Designing a minibinder against the UPF0102 protein SAMN04487908_11372

Our target is the UPF0102 protein SAMN04487908_11372: MGSHNELGKIGEEIAAQYLLKKGYKILRRNFFFDKAEIDIIAQKEEDTVVIVEVKTRNSDFFGDPQSFVTPGKIKNLVKAANEYIVSNDLDVEVRFDVIAILKNQKTESLQHFENAFYHF

We start from this 64-residue minibinder: MRFFFRRPGESPEEVVEEYKRYLESGDFTPEERLRILRILIFYAILLDDPDVEFYREYYRRLRQ

Structure prediction before any mutation:
Amino acid sequence: MGSHNELGKIGEEIAAQYLLKKGYKILRRNFFFDKAEIDIIAQKEEDTVVIVEVKTRNSDFFGDPQSFVTPGKIKNLVKAANEYIVSNDLDVEVRFDVIAILKNQKTESLQHFENAFYHF
Amino acid sequence: MRFFFRRPGESPEEVVEEYKRYLESGDFTPEERLRILRILIFYAILLDDPDVEFYREYYRRLRQ
Repeated sequence: MGSHNELGKIGEEIAAQYLLKKGYKILRRNFFFDKAEIDIIAQKEEDTVVIVEVKTRNSDFFGDPQSFVTPGKIKNLVKAANEYIVSNDLDVEVRFDVIAILKNQKTESLQHFENAFYHF
Repeated sequence: MRFFFRRPGESPEEVVEEYKRYLESGDFTPEERLRILRILIFYAILLDDPDVEFYREYYRRLRQ
């Protein structure tokens, strides 16, 4: 079975439910533009849109947070975020977060890294 | 606290120029400069502006 794709879908749903519980609205899921797909676009404060990358693993190690998103991935996400903001005529600051999820038969855990592009 | 929003009709290049002037002015608190830098980094990436590495380094120093 192509469990990589299925695990990713499970992780995205876990992340979406986490964000809703924390008071975010989900504006869009799986927004595709050019070479990038934004997993979740969310909003809690009126002046800020949050671009969320979800990383899901079934093993107990994620590595260094700096390795979650490559420079090329970051550029593609910025291009997609800009398209979303422009096409919806939004006057907002854009924040990039990573949600890292460990999900296996025994464990489900979640770490939320706010402003992930700038802290590494 | 100031909010830094994209103005209607403003090009990415114009945003970079404006926010560079803000950064250079000395008129902003460290927290406000972090916000200015996030905007600069966003548009510098979009534009393939080589100054992005300078803004990232400044951001990291200011955060720490």

The site spans a target helix carrying Lys75, Val78 and Asn82, and a strand carrying Glu93, Val94 and Phe96. One target loop supplies Asp89, Asp91 and Val92, and another the aromatic Phe117, Tyr118 and Phe120. Nothing here is measured: the structures are predicted, and each effect on binding is judged from a model's assessment of the interface.

We begin with Arg38Tyr + Phe42Lys + Arg56Lys + Arg63Asn. Binder Phe42 lies against target Val78, Ala81, Asn82, Val94 and Phe96. The arginines, in order, pair with target Glu93, graze Ile74 and Phe117, and hydrogen-bond to His119. This variant is predicted to weaken binding greatly, and yields no reliable pose. A charge in a greasy patch is a plausible cause, though the substitutions cannot be separated.

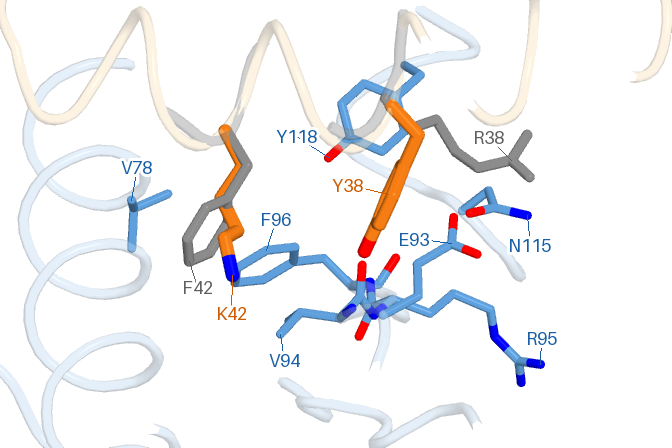
Phe42Lys and Arg38Tyr laid onto the earlier pose near target Val78, Glu93, Phe96 and Tyr118, with old side chains gray, new ones orange and target residues blue. Throughout, dashed lines are the polar contacts of just the one model drawn; the text follows the consensus of the predictions, so the two can differ.

Next, Arg56Tyr alone replaces the arginine in the binder's third helix that grazes target Ile74 and Phe117. Predicted binding is about the same, so we keep the starting design. The tyrosine rests on target Tyr118, apparently exchanging one marginal contact for another.

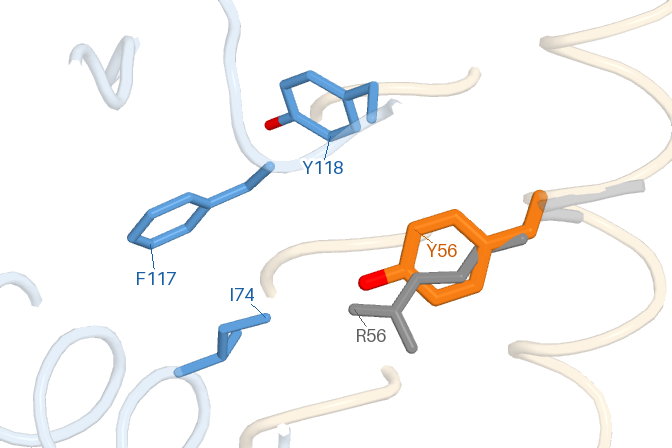
Arg56Tyr with target Ile74, Phe117 and Tyr118.

In Phe3Arg + Phe5His + Phe42Ser + Asp48Glu, binder Phe3 has no steady partner, Phe5 touches target Val92, Phe42 covers the hydrophobic patch, and Asp48 pairs with target Lys75. The prediction is much weaker binding, with no dependable pose. Small, polar serine may leave the patch uncovered.

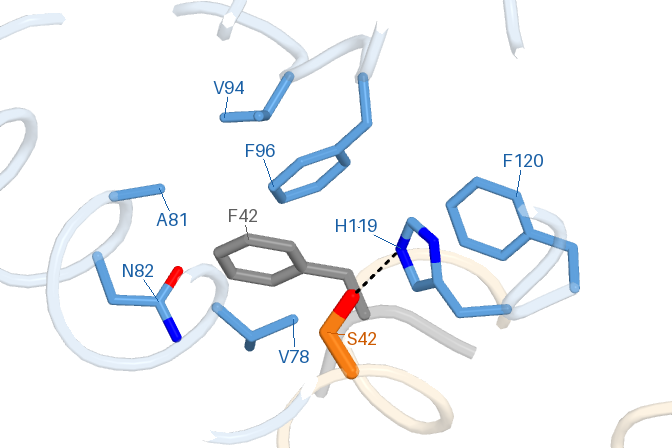
Phe42Ser with target Val78, Ala81, Val94 and Phe96.

Now take Phe4Pro + Glu24Asp + Glu31Asp + Tyr59Thr. Binder Phe4 brushes target Glu93, the two helical glutamates have no steady contacts, and Tyr59 leans on target Tyr118. These substitutions are predicted to strengthen binding, giving the best design so far. Pro4 skims target Asp91, Val92 and Glu93, and Thr59 keeps the contact with target Tyr118, while binder Arg38 loses it. Proline may stiffen the binder's opening loop, but no single substitution can take the credit.

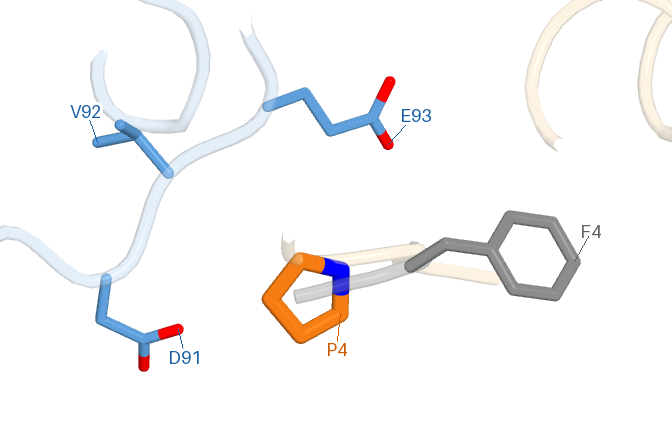
Phe4Pro with target Asp91, Val92 and Glu93.

On that background comes Met1Pro + Arg6Phe. Binder Met1 has no steady partner, while Arg6 lies along target Ile85 and Val86 and forms a salt bridge with target Asp89. Binding is predicted to weaken sharply. Pro1 reaches target Asp47, Asp91 and Val92, and Phe6 keeps the arginine's nonpolar contacts. A phenyl ring cannot replace the salt bridge, which may explain the loss.

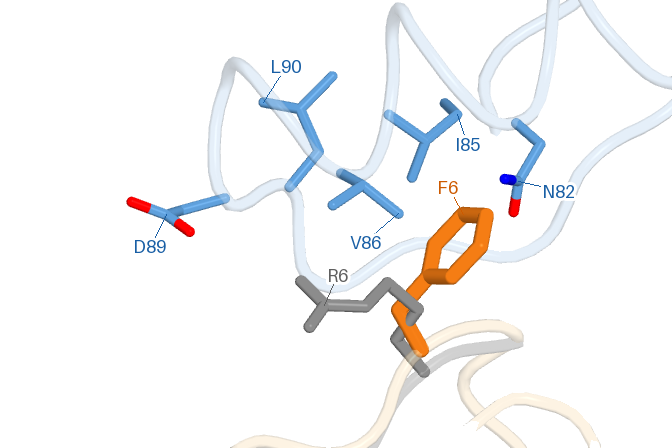
Arg6Phe with target Ile85, Val86 and Asp89.

Arg2Leu + Phe3Gln + Arg56Lys + Arg63Glu alters both ends of the binder. Arg2 makes a salt bridge and a hydrogen bond with target Asp91, and the Phe3 backbone bonds to target Glu93. Arg56 bonds to the backbone of target Phe120, and Arg63 touches target Tyr118. The set is predicted to weaken binding. Lys56 and Glu63 retain those partners, whereas Leu2 and Gln3 lose theirs, so suspicion falls on the opening loop.

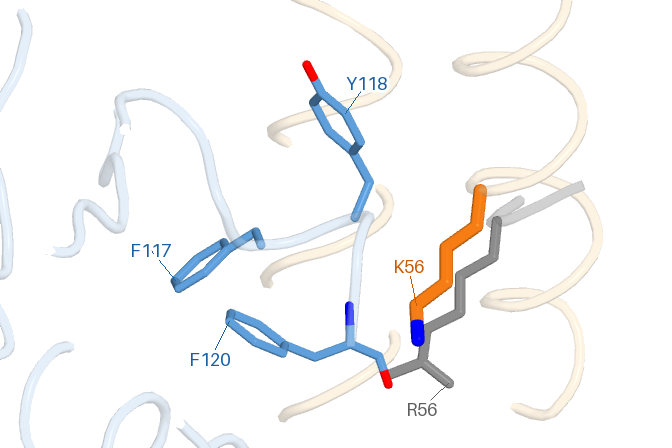
Arg56Lys with target Phe117, Tyr118 and Phe120.

Phe3Tyr + Arg6Val changes the loop residues that bond to target Glu93 and Asp89, respectively. Again, predicted binding weakens. Tyr3 has no lasting contact, and Val6 only grazes target Asp91. Valine has neither arginine's reach nor its charge, though either substitution could be responsible.

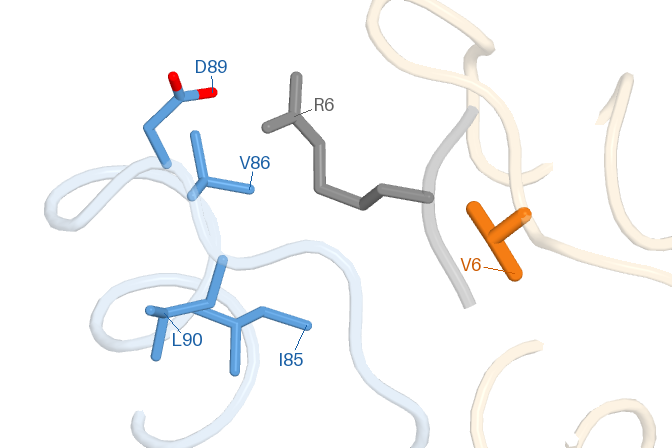
Arg6Val with target Ile85, Val86 and Asp89.

Consider Phe3Pro + Pro4Ala + Arg35Gln + Phe42Met. Binder Phe3 and Pro4 lie by target Glu93, binder Arg35 forms a salt bridge with it, and Phe42 occupies the hydrophobic patch. This is predicted to weaken binding severely, and the binder cannot be placed with confidence. Proline lacks a backbone NH and glutamine lacks a charge, so several interactions may fail together.

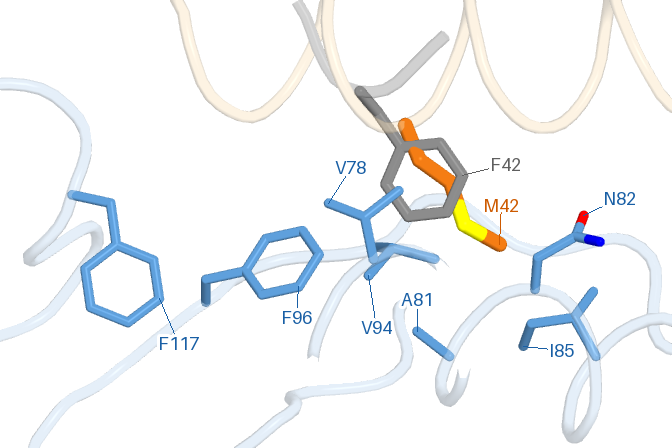
Phe42Met with target Val78, Ala81, Asn82 and Phe96.

Arg2Ile changes only the arginine paired with target Asp91. The model predicts weaker binding. Ile2 finds no steady partner, and a new contact between binder Ile45 and target Ile74 does not compensate. As with leucine, a nonpolar side chain seems poorly suited to this acidic loop.

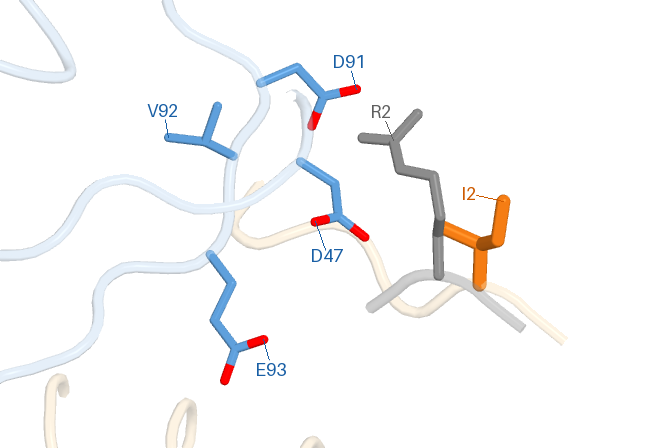
Arg2Ile with target Asp47, Asp91, Val92 and Glu93.

Arg35Phe, in the binder's second helix, replaces the salt-bridge partner of target Glu93. Predicted binding falls steeply, and no trustworthy pose remains. Since this substitution stands alone, it suggests that the charge pair helps anchor the helix.

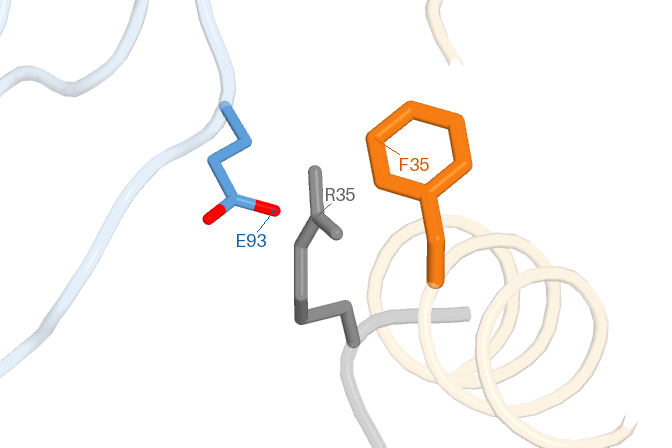
Arg35Phe with target Glu93.

With Phe42Tyr + Asp48Glu, we add a hydroxyl to the ring on the hydrophobic patch and lengthen the acid facing target Lys75. Together they are predicted to weaken binding greatly. Yet Glu48 keeps the salt bridge, and Tyr42 stays on the patch and hydrogen-bonds to target Asn82. The contacts do not explain the result, although burying a hydroxyl may be costly.

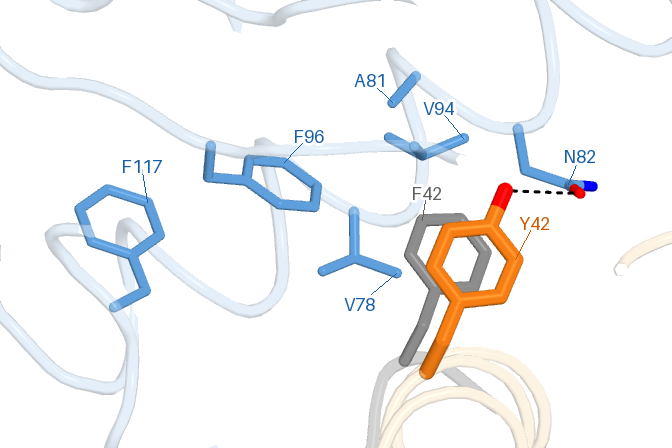
Phe42Tyr with target Val78, Asn82, Val94 and Phe96.

Now Met1Pro appears alone, replacing the methionine that has no steady contact. It is predicted to strengthen binding, and we carry it forward. Pro1 settles against target Asp47, Asp91 and Val92, binder Phe5 gains target Asn82 and Ile85, and the backbone of binder Leu34 bonds to target Tyr118. The rigid ring may help seat the chain's end. This also points to Arg6Phe as the harmful half of the earlier pair.

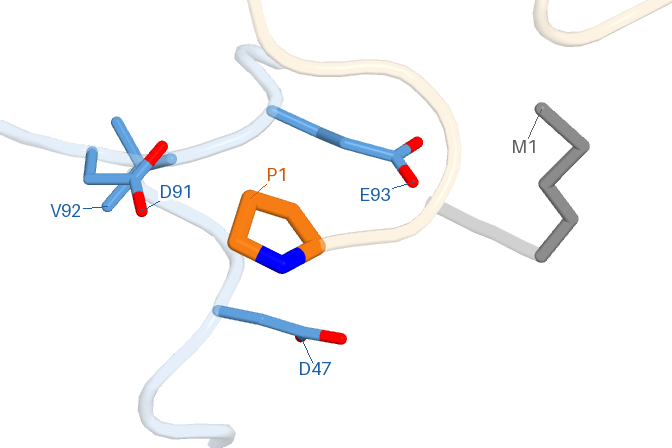
Met1Pro, with the old binder laid onto the new pose, beside target Asp47, Asp91, Val92 and Glu93.

Pro8Lys + Thr59Tyr changes a loop proline with no steady contact and the threonine on target Tyr118. The pair is predicted to weaken binding. The pose shifts, Tyr59 meets target His119, and Pro1 loses its new contacts. Removing Pro8 may loosen the loop, but its effect is not isolated.

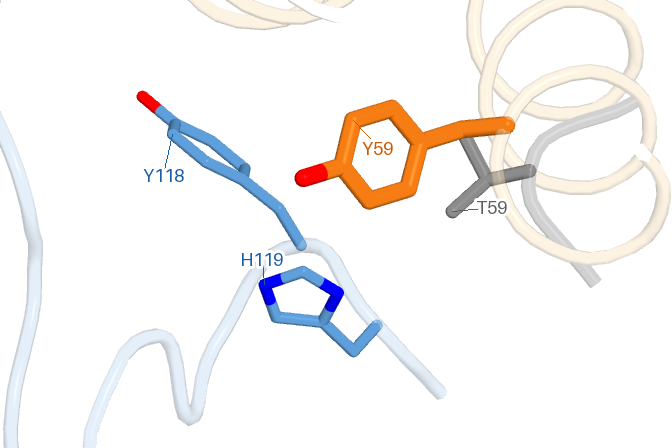
Thr59Tyr with target Tyr118 and His119.

Ser11Thr adds a methyl group to a binder loop residue with no steady target partner. Binding is predicted to become much weaker. Thr11 has no partner either, but Pro1 again comes away from the target. An altered loop shape is possible, as no direct contact accounts for the loss.

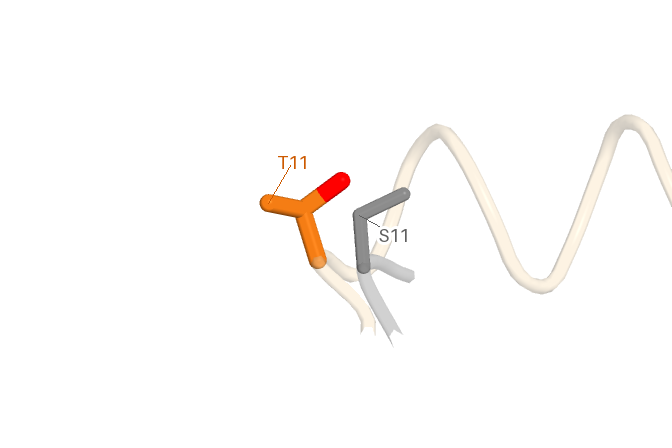
Ser11Thr, with no target residue close enough to draw.

In Phe42Leu + Thr59Tyr, the old phenylalanine touches target Val78, Ala81, Asn82, Phe96 and Phe117, and the threonine touches target Tyr118. This variant is predicted to strengthen binding and becomes the best design so far. Leu42 fits against target Val78, Phe96 and Tyr118, Tyr59 spans target Tyr118 and Phe120, and binder Phe5 moves onto target Phe96. Smaller but still hydrophobic, leucine may make room for that rearrangement, though the gain belongs to the pair.

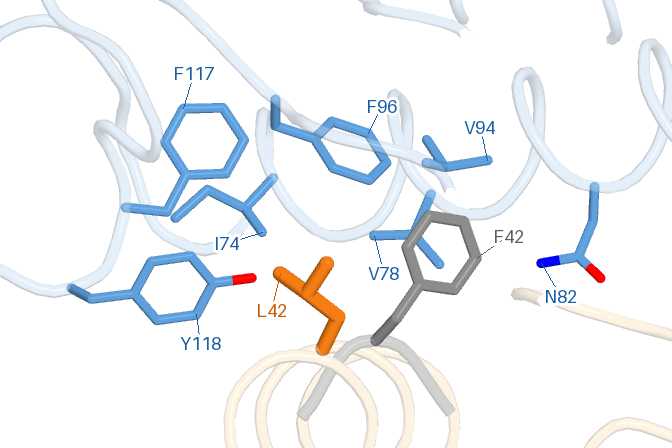
Phe42Leu with target Val78, Phe96 and Tyr118.

Phe3Tyr + Phe5Tyr adds hydroxyls to two loop residues whose backbones bond to target Glu93 and Val92, respectively. The Phe5 ring also lies on target Val94 and Phe96. The substitutions are predicted to weaken binding drastically, leaving no credible pose. A hydroxyl may be unwelcome on that nonpolar surface, but Tyr3 also appears in an earlier losing variant.

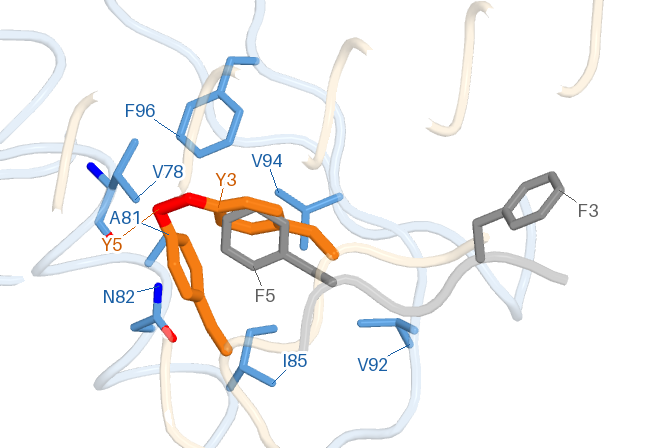
Phe5Tyr and Phe3Tyr laid onto the earlier pose near target Val78, Val92, Val94 and Phe96.

The best design overall therefore carries Met1Pro + Phe4Pro + Glu24Asp + Glu31Asp + Phe42Leu, with position 59 back to tyrosine. Its interface is modelled with confidence, and it is predicted to bind far more strongly than the start.

Here is its sequence: PRFPFRRPGESPEEVVEEYKRYLDSGDFTPDERLRILRILILYAILLDDPDVEFYREYYRRLRQ

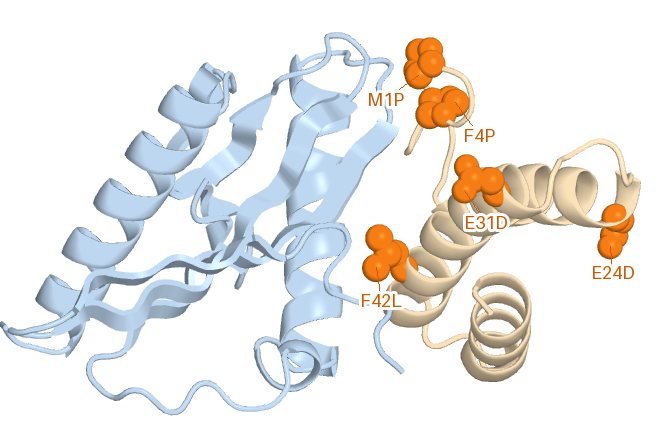
The whole final complex, with the target pale blue, the binder pale orange and side chains that differ from the start as orange spheres.

So what does this target want? The predictions favor an opening loop whose backbone hydrogen-bonds to target Val92 and Glu93, with proline at binder position 1 and perhaps 4, and phenylalanine at 3 and 5. They favor arginine at binder positions 2, 6 and 35, near the target's acidic stretch, although only Arg35 retains a salt bridge in the final model.

At the center, they favor leucine or phenylalanine at binder position 42, against target Val78 and Phe96. Binder Ile45 and Leu46 cover the target helix, and Asp48 pairs with target Lys75. Binder Arg38, Ile41 and Tyr59 meet the aromatic loop, though tyrosine and threonine at 59 each appear in an improved design.

The predictions argue against making those loop and anchoring arginines nonpolar and, from combined substitutions only, against polar side chains at 5 and 42. They also favor leaving binder Ser11, and possibly Pro8, alone, even though neither has a steady contact with the target.